User: The target is a Streptomyces SDR family oxidoreductase, possibly just one domain of it: MAYSAAKAALLGFARALARELGPSGVTVNSVAPGLIDTDITQGKLEERRKAAMIADVPVRRIGEVEDVADVIAFLARPESGYLTGVTYDVNGGSHMH

The starting design is an 86-residue minibinder: SKPLQLTVINTKGQLYLFVFEPDSDEPDIYYFNPEKNEFEKVPDDAKEKVLEEIKENANEPPPEPPPFPPSFYEKVREFVKNILNQ

Co-folded model of the target and the binder:
Amino acid sequence: MAYSAAKAALLGFARALARELGPSGVTVNSVAPGLIDTDITQGKLEERRKAAMIADVPVRRIGEVEDVADVIAFLARPESGYLTGVTYDVNGGSHMH
Amino acid sequence: SKPLQLTVINTKGQLYLFVFEPDSDEPDIYYFNPEKNEFEKVPDDAKEKVLEEIKENANEPPPEPPPFPPSFYEKVREFVKNILNQ
């Protein structure tokens, strides 16, 4: 309950800022990473654990740091000026709206 | 680790990343410094000033931004890796 309310407030903040700043050519978007394999904390997940985790991921793999970085870099481009007020779930389809 | 949300604010020449964790009262704020080719963290006591500057600068057209340096994507990748490895 409190967690869901905090998430909704973050989405509202980003959307309000996108509306306020849009006329000035500023975009505001969010990225919500899902299961991502990293070198320090998750880079050596046990194979049994990996198999269980990816069974619930439609693209059937753990995400990489690059999967998230690609989206952020794309949103940072000057050419991305029509994309604003949106949250991009980078999670391989493991959670859908 | 806990779910994260990264809010990307693109001001046509300045890039800010707000990192929201669900257990925190406020985000960490980072900006990309193109002269240093690095993301820099905004100190806690400067966060309100940065938010004010983003809003104030939005009321005036920004100058034409310099192109991102050739290694920009690599810096984004390292930033994301560091944030996800908290």
């Amino acid at each position: 309950m409190a967690y869901s309310a905090a998430k909704a407030a973050l989405l509202g903040f980003a959307r309000a800022l996108a509306r306020e700043l849009g006329p000035s050519g500023v975009t505001v978007n969010s990225v919500a990473p899902g299961l991502i394999d990293t070198d320090i904390t998750q880079g050596k997940l046990e194979e049994r654990r990996k198999a269980a985790m990816i069974a619930d991921v439609p693209v059937r793999r753990i995400g990489e740091v690059e999967d998230v970085a690609d989206v952020i870099a794309f949103l940072a481009r000057p050419e991305s000026g029509y994309l604003t007020g949106v949250t991009y779930d980078v999670n391989g389809g493991s959670h859908m709206h | 680790s806990k779910p994260l949300q990264l809010t990307v604010i693109n001001t046509k020449g300045q890039l800010y990343l707000f990192v929201f964790e669900p257990d925190s009262d406020e985000p960490d704020i980072y900006y990309f410094n193109p002269e240093k080719n690095e993301f820099e963290k905004v100190p806690d006591d400067a966060k309100e000033k940065v938010l004010e500057e983003i809003k104030e600068n939005a009321n005036e057209p920004p100058p034409e931004p310099p192109p991102f340096p050739p290694s920009f994507y690599e810096k984004v990748r390292e930033f994301v890796k560091n944030i996800l490895n908290q």

How does it sit?

Advisor: The binder's first strand pairs with the target strand from Thr27 to Val31. Its second strand reaches target Leu10, Phe13 and Ala76, its first helix meets target Glu20, and its second helix lies along target Val65 to Ala76. All structures and outcomes here are computed, with no affinity measured. Each mutant is compared with the reference, the best design so far.

User: The first mutant has L6A and L15A. Binder Leu6 rests on target Pro33, and Leu15 on target Ala76. What happens?

Advisor: Predicted binding is weaker. Ala6 keeps its backbone hydrogen bond with target Val31 but loses Pro33, and Ala15 only grazes Ala76. Both mutations remove hydrophobic packing, so either could be responsible.

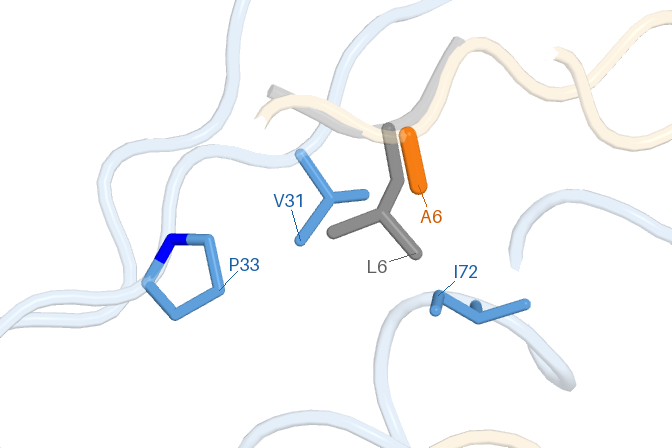
L6A beside target Val31, Pro33 and Ile72, with the old side chain gray, the new one orange and target residues blue. The close-ups each come from a single predicted structure, whose polar contacts are dashed; some don't hold up in repeat predictions, and the text doesn't count them.

User: What about L6G with I54Y? Binder Leu6 covers target Pro33, while Ile54 hardly reaches target Leu21.

Advisor: This mutant comes out far behind in the prediction. Tyr54 gains packing against Leu21, but Gly6 retains only the backbone bond. Glycine probably both uncovers Pro33 and loosens the strand, though the tyrosine may share the blame.

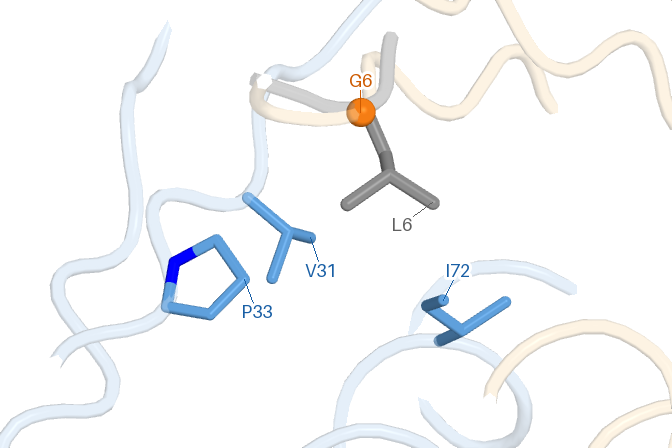
L6G with target Val31, Pro33 and Ile72.

User: Next are F20M and Y73H. Binder Phe20 lies against target Leu10 and Phe13; Tyr73 contacts target Ala69 and hydrogen-bonds to Asp70.

Advisor: Predicted binding is about the same. Met20 touches target Ala6 and Leu10, and His73 hydrogen-bonds to target Glu66 and Asp70. The new contacts may simply replace the old.

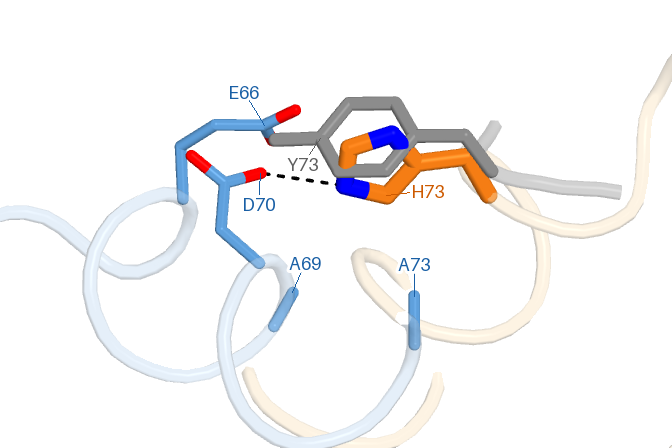
Y73H with target Glu66, Ala69, Asp70 and Ala73.

User: And I9A with F20Y? Binder Ile9 sits on target Val28, and Phe20 on target Leu10 and Phe13.

Advisor: The pair is predicted to destabilize the complex. Tyr20 keeps both partners, but Ala9 scarcely reaches Val28, and binder Lys81 loses its salt bridge to target Asp39. Lost packing at position 9 is a plausible cause, although the added hydroxyl could also matter.

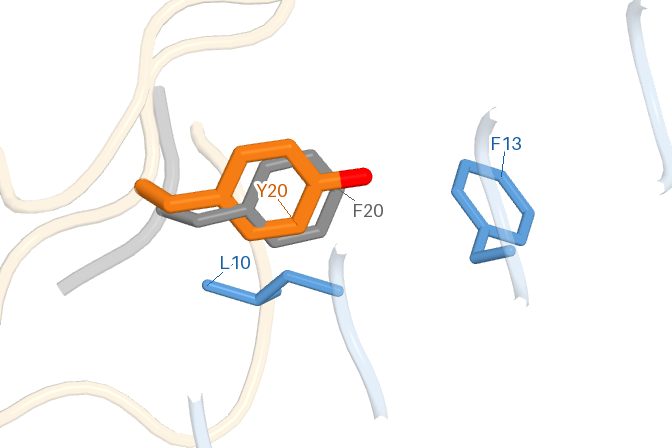
F20Y with target Leu10 and Phe13.

User: How do V50A and K81I fare? Binder Val50 has no lasting target contact; Lys81 touches target Val65 and forms that bridge to Asp39.

Advisor: Predicted binding is stronger, and this becomes the reference. Ala50 stays off the target, while Ile81 packs against target Val65, Glu66 and Ala69. A branched hydrophobic side chain seems to suit this helix face better than a flexible charged one, though it is not tested alone. Binder Tyr73 also trades target Ala69 and Asp70 for Arg77 and Pro78, and binder Phe18 gains target Phe13.

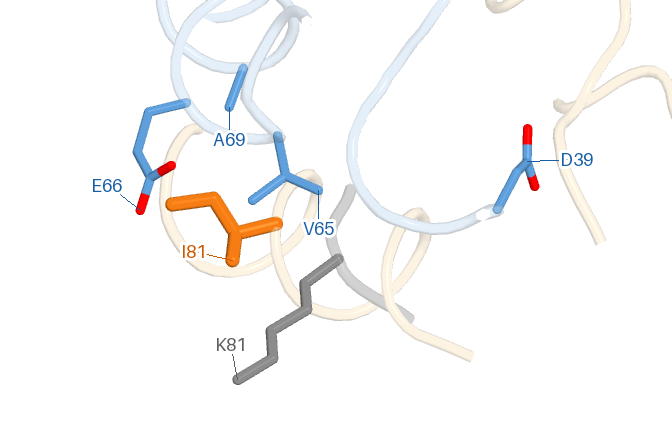
K81I with target Asp39, Val65, Glu66 and Ala69.

User: Now K2P and T7L. In this reference, binder Lys2 hydrogen-bonds to the backbone of target Gly34, and Thr7 to target Ser30.

Advisor: The mutant is inferior by the score. Pro2 makes no steady contact. Leu7 touches target Phe13, Ala14, Val28 and Ser30, but its side chain cannot hydrogen-bond. The extra packing apparently fails to repay the two lost bonds.

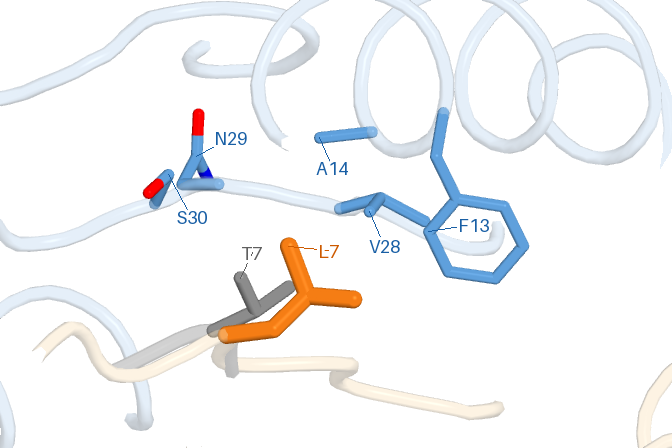
T7L with target Phe13, Ala14, Val28, Asn29 and Ser30.

User: What of K12R and L84F? Binder Lys12 just brushes target Ser24, and Leu84 lies on target Val65 and Val68.

Advisor: The prediction hardly moves, so the reference stays. Arg12 remains peripheral. Phe84 keeps Val68 and exchanges Val65 for target Pro33, Ile36 and Thr38, suggesting room for a ring but no net benefit.

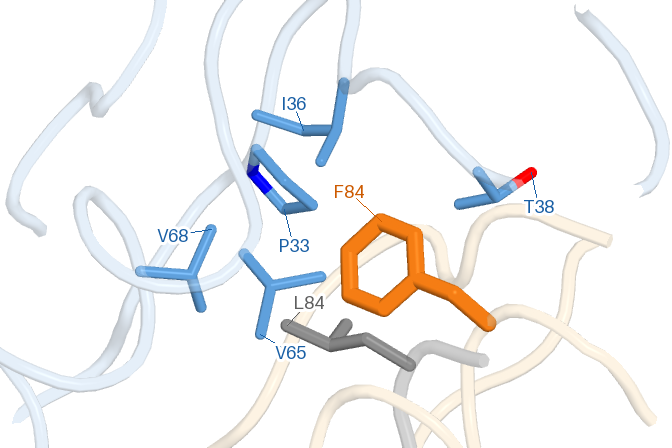
L84F with target Pro33, Ile36, Thr38, Val65 and Val68.

User: Then I9V and N10V? Binder Ile9 contacts target Val28. Asn10 pairs with the backbone of target Thr27, and both touches and hydrogen-bonds to target Ala76.

Advisor: This one comes out ahead in the prediction and becomes the reference, retaining V50A and K81I. Val9 still covers Val28. Val10 keeps the Thr27 pairing and Ala76 packing, giving up the bond to Ala76's backbone. Valine favors strands and is cheaper to bury than an amide, which may explain the gain, but neither mutation can take sole credit.

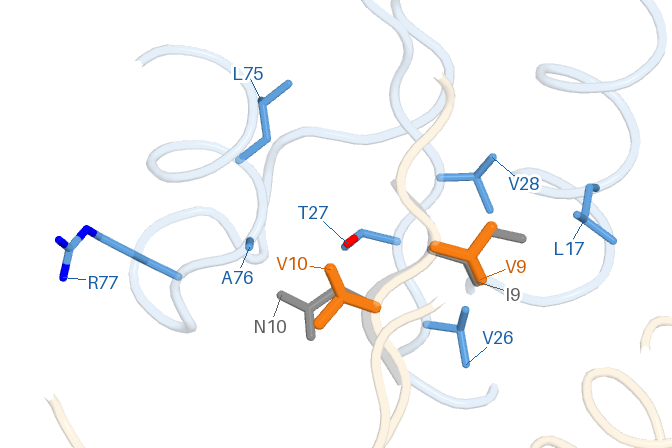
N10V and I9V with target Leu17, Val26, Thr27, Val28, Leu75, Ala76 and Arg77.

User: What if T7L and L84F come together? Binder Thr7 still bonds to target Ser30, and Leu84 touches target Val65 and Val68.

Advisor: It is predicted to bind worse. Leu7 again swaps the hydrogen bond for packing, Phe84 moves to target Pro33, Ile36 and Thr38, and binder Lys2 loses its hold on target Pro33 and Gly34. Since L84F was tolerated earlier and both T7L mutants fall behind, leucine is the likelier culprit.

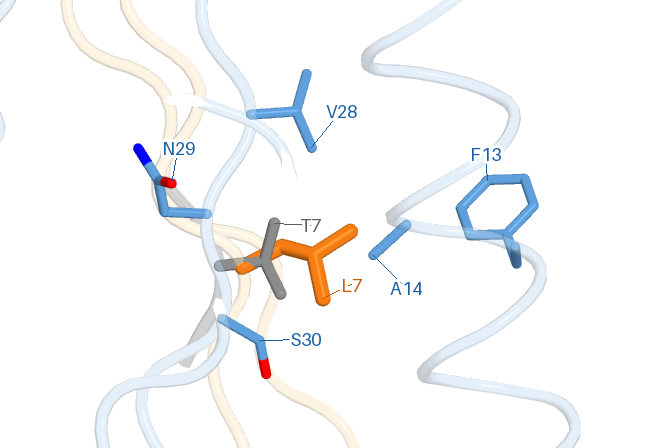
T7L with target Phe13, Ala14, Val28, Asn29 and Ser30.

User: How about V10N and F18V? Binder Val10 rests on target Ala76, and Phe18 on target Phe13.

Advisor: Predicted binding is much weaker. Asn10 hydrogen-bonds to the backbone of target Leu75, Ala76 and Arg77, while Val18 loses touch with the target. Losing the aromatic contact and reburying an amide may both cost; added hydrogen bonds do not guarantee a gain.

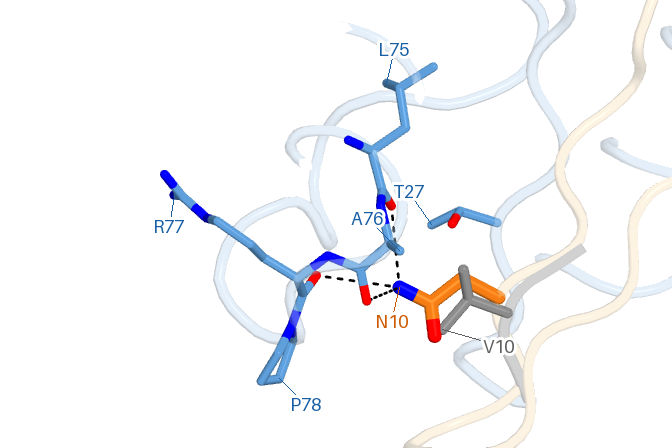
V10N with target Thr27, Leu75, Ala76, Arg77 and Pro78.

User: Consider L51I and K55H. Binder Leu51 touches target Leu17; Lys55 lies against target Glu20 and Leu21, with a salt bridge to Glu20.

Advisor: They finish level with the reference in the prediction. Ile51 loses Leu17, while His55 keeps both neighbors and hydrogen-bonds to Glu20. That bond may adequately replace the bridge, and the Leu17 contact appears dispensable.

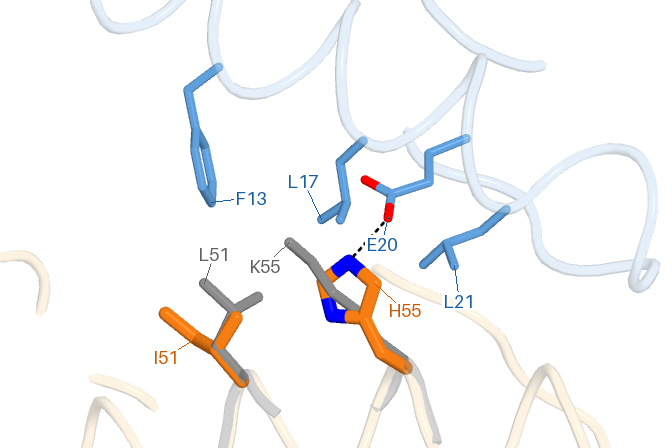
K55H and L51I with target Phe13, Leu17, Glu20 and Leu21.

User: And D25T with K55R? Binder Asp25 has no regular target partner, and Lys55 bridges to target Glu20.

Advisor: Predicted binding is essentially unchanged. Thr25 also stays clear. Arg55 loses target Leu21 but preserves the salt bridge, so either positive side chain seems to serve.

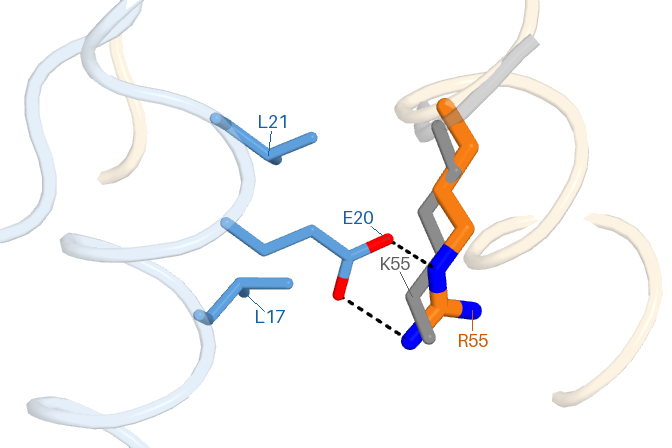
K55R with target Leu17, Glu20 and Leu21.

User: Suppose K55R comes with T11V instead. Binder Thr11 contacts target Val26, and Lys55 has its Glu20 bridge.

Advisor: That combination comes out behind in the prediction. Arg55 behaves as before, which points toward T11V. Val11 still touches Val26, however, so its own contacts do not explain the drop.

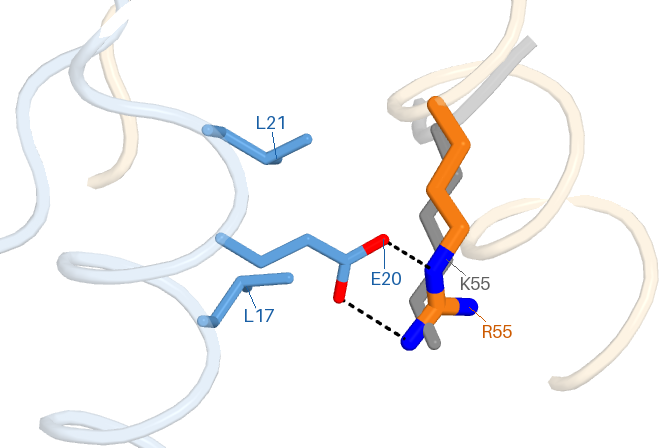
K55R with target Leu17, Glu20 and Leu21.

User: What do V10I and K55E do? Binder Val10 meets target Thr27 and Ala76, and Lys55 pairs with target Glu20.

Advisor: They are predicted to destabilize the complex. Ile10 keeps valine's contacts, though binder Leu15 loses Ala76. Glu55 puts a negative charge beside Glu20, and turning attraction into repulsion is the likeliest cause, with isoleucine's bulk possibly contributing.

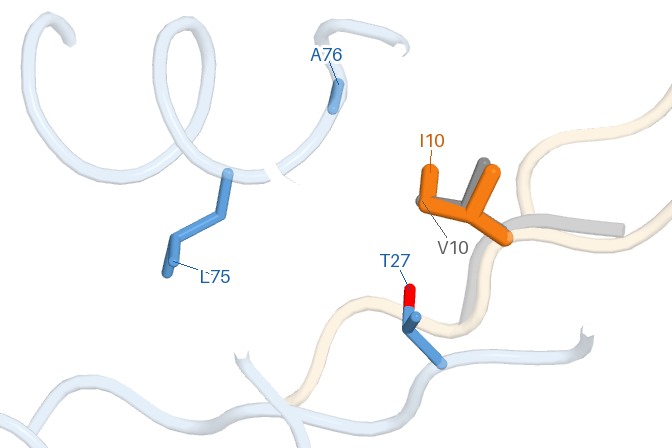
V10I with target Thr27, Leu75 and Ala76.

User: Next, T7Y and V9T. Binder Thr7 hydrogen-bonds to target Ser30, and Val9 covers target Val28.

Advisor: The mutant is far inferior by the score. Tyr7 packs against target Ala14 and Ser30 without the hydrogen bond, Thr9 stays on Val28, and the binder shifts position. The ring may be too bulky for the paired strands, and threonine brings a hydroxyl to a hydrophobic contact.

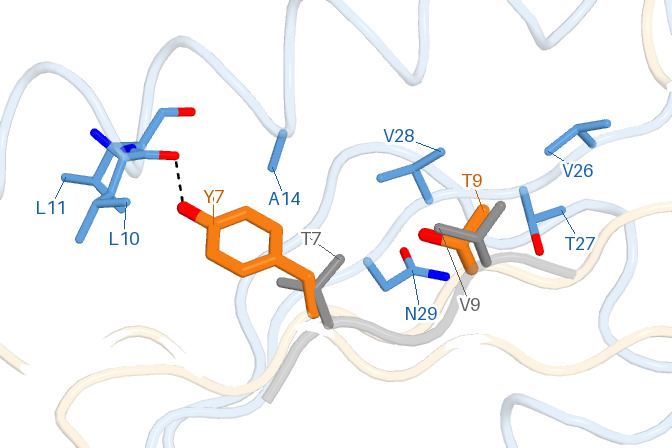
T7Y and V9T with target Leu10, Leu11, Ala14, Val26, Thr27, Val28 and Asn29.

User: What about L15Y and F20V? Binder Leu15 touches target Ala76, and Phe20 spans target Leu10 and Phe13.

Advisor: Predicted binding is far weaker. Tyr15 keeps Ala76, Val20 reaches only Leu10, and binder Lys2 loses its hold on target Pro33 and Gly34. Methionine also lacked Phe13 but was tolerated, so valine may just be too short, or Tyr15 too large.

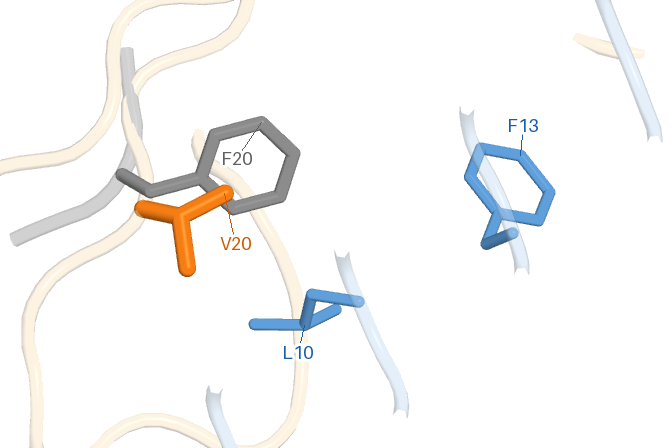
F20V with target Leu10 and Phe13.

User: And L51R with Y73H? Binder Leu51 lies on target Leu17, and Tyr73 on target Ala76, Arg77 and Pro78.

Advisor: It is predicted to bind much worse. Arg51 only skims target Phe13, while His73 leaves those three partners to touch target Ala73 and hydrogen-bond to Asp70. Isoleucine lost Leu17 harmlessly, so arginine's charge near a hydrophobic patch is suspect. Histidine was tolerated earlier, but here it replaces a tyrosine with different contacts.

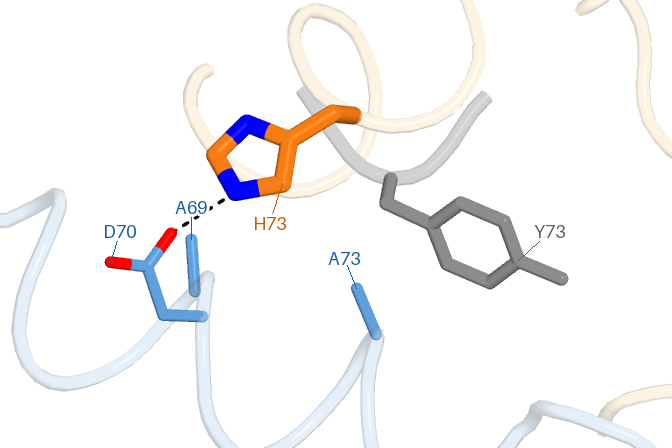
Y73H with target Ala69, Asp70 and Ala73, the old binder overlaid on the new pose.

User: Which design is best overall?

Advisor: The one carrying I9V, N10V, V50A and K81I. It is predicted to bind better than the start, with a confidently modelled interface: SKPLQLTVVVTKGQLYLFVFEPDSDEPDIYYFNPEKNEFEKVPDDAKEKALEEIKENANEPPPEPPPFPPSFYEKVREFVINILNQ

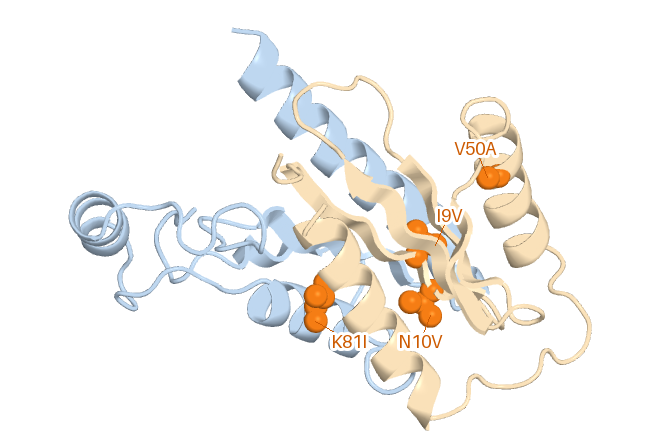
The final complex, with the target pale blue, the binder pale orange and side chains that differ from the start as orange spheres.

User: So what does this target want from a binder?

Advisor: The predictions favor a strand paired with target Thr27, Asn29 and Val31. Along it, they favor binder Leu6 over target Pro33, a small hydrogen-bonding Thr7 at target Ser30, valines at 9 and 10 against target Val28 and Ala76, and threonine at 11. Beside it, they favor Leu15 on target Ala76 and large hydrophobic residues at 18 and 20 over target Phe13 and Leu10.

On the binder's helices, they favor a positive or hydrogen-bonding residue at 55 facing target Glu20, tyrosine at 73 near target Pro78, and hydrophobic residues at 81 and 84 against the target helix around Val65.

They disfavor cutting back the hydrophobic side chains at 6, 18 and 20, bulk at 7, arginine at 51 and negative charge at 55. Because the mutations come in pairs, each single-position preference remains an inference.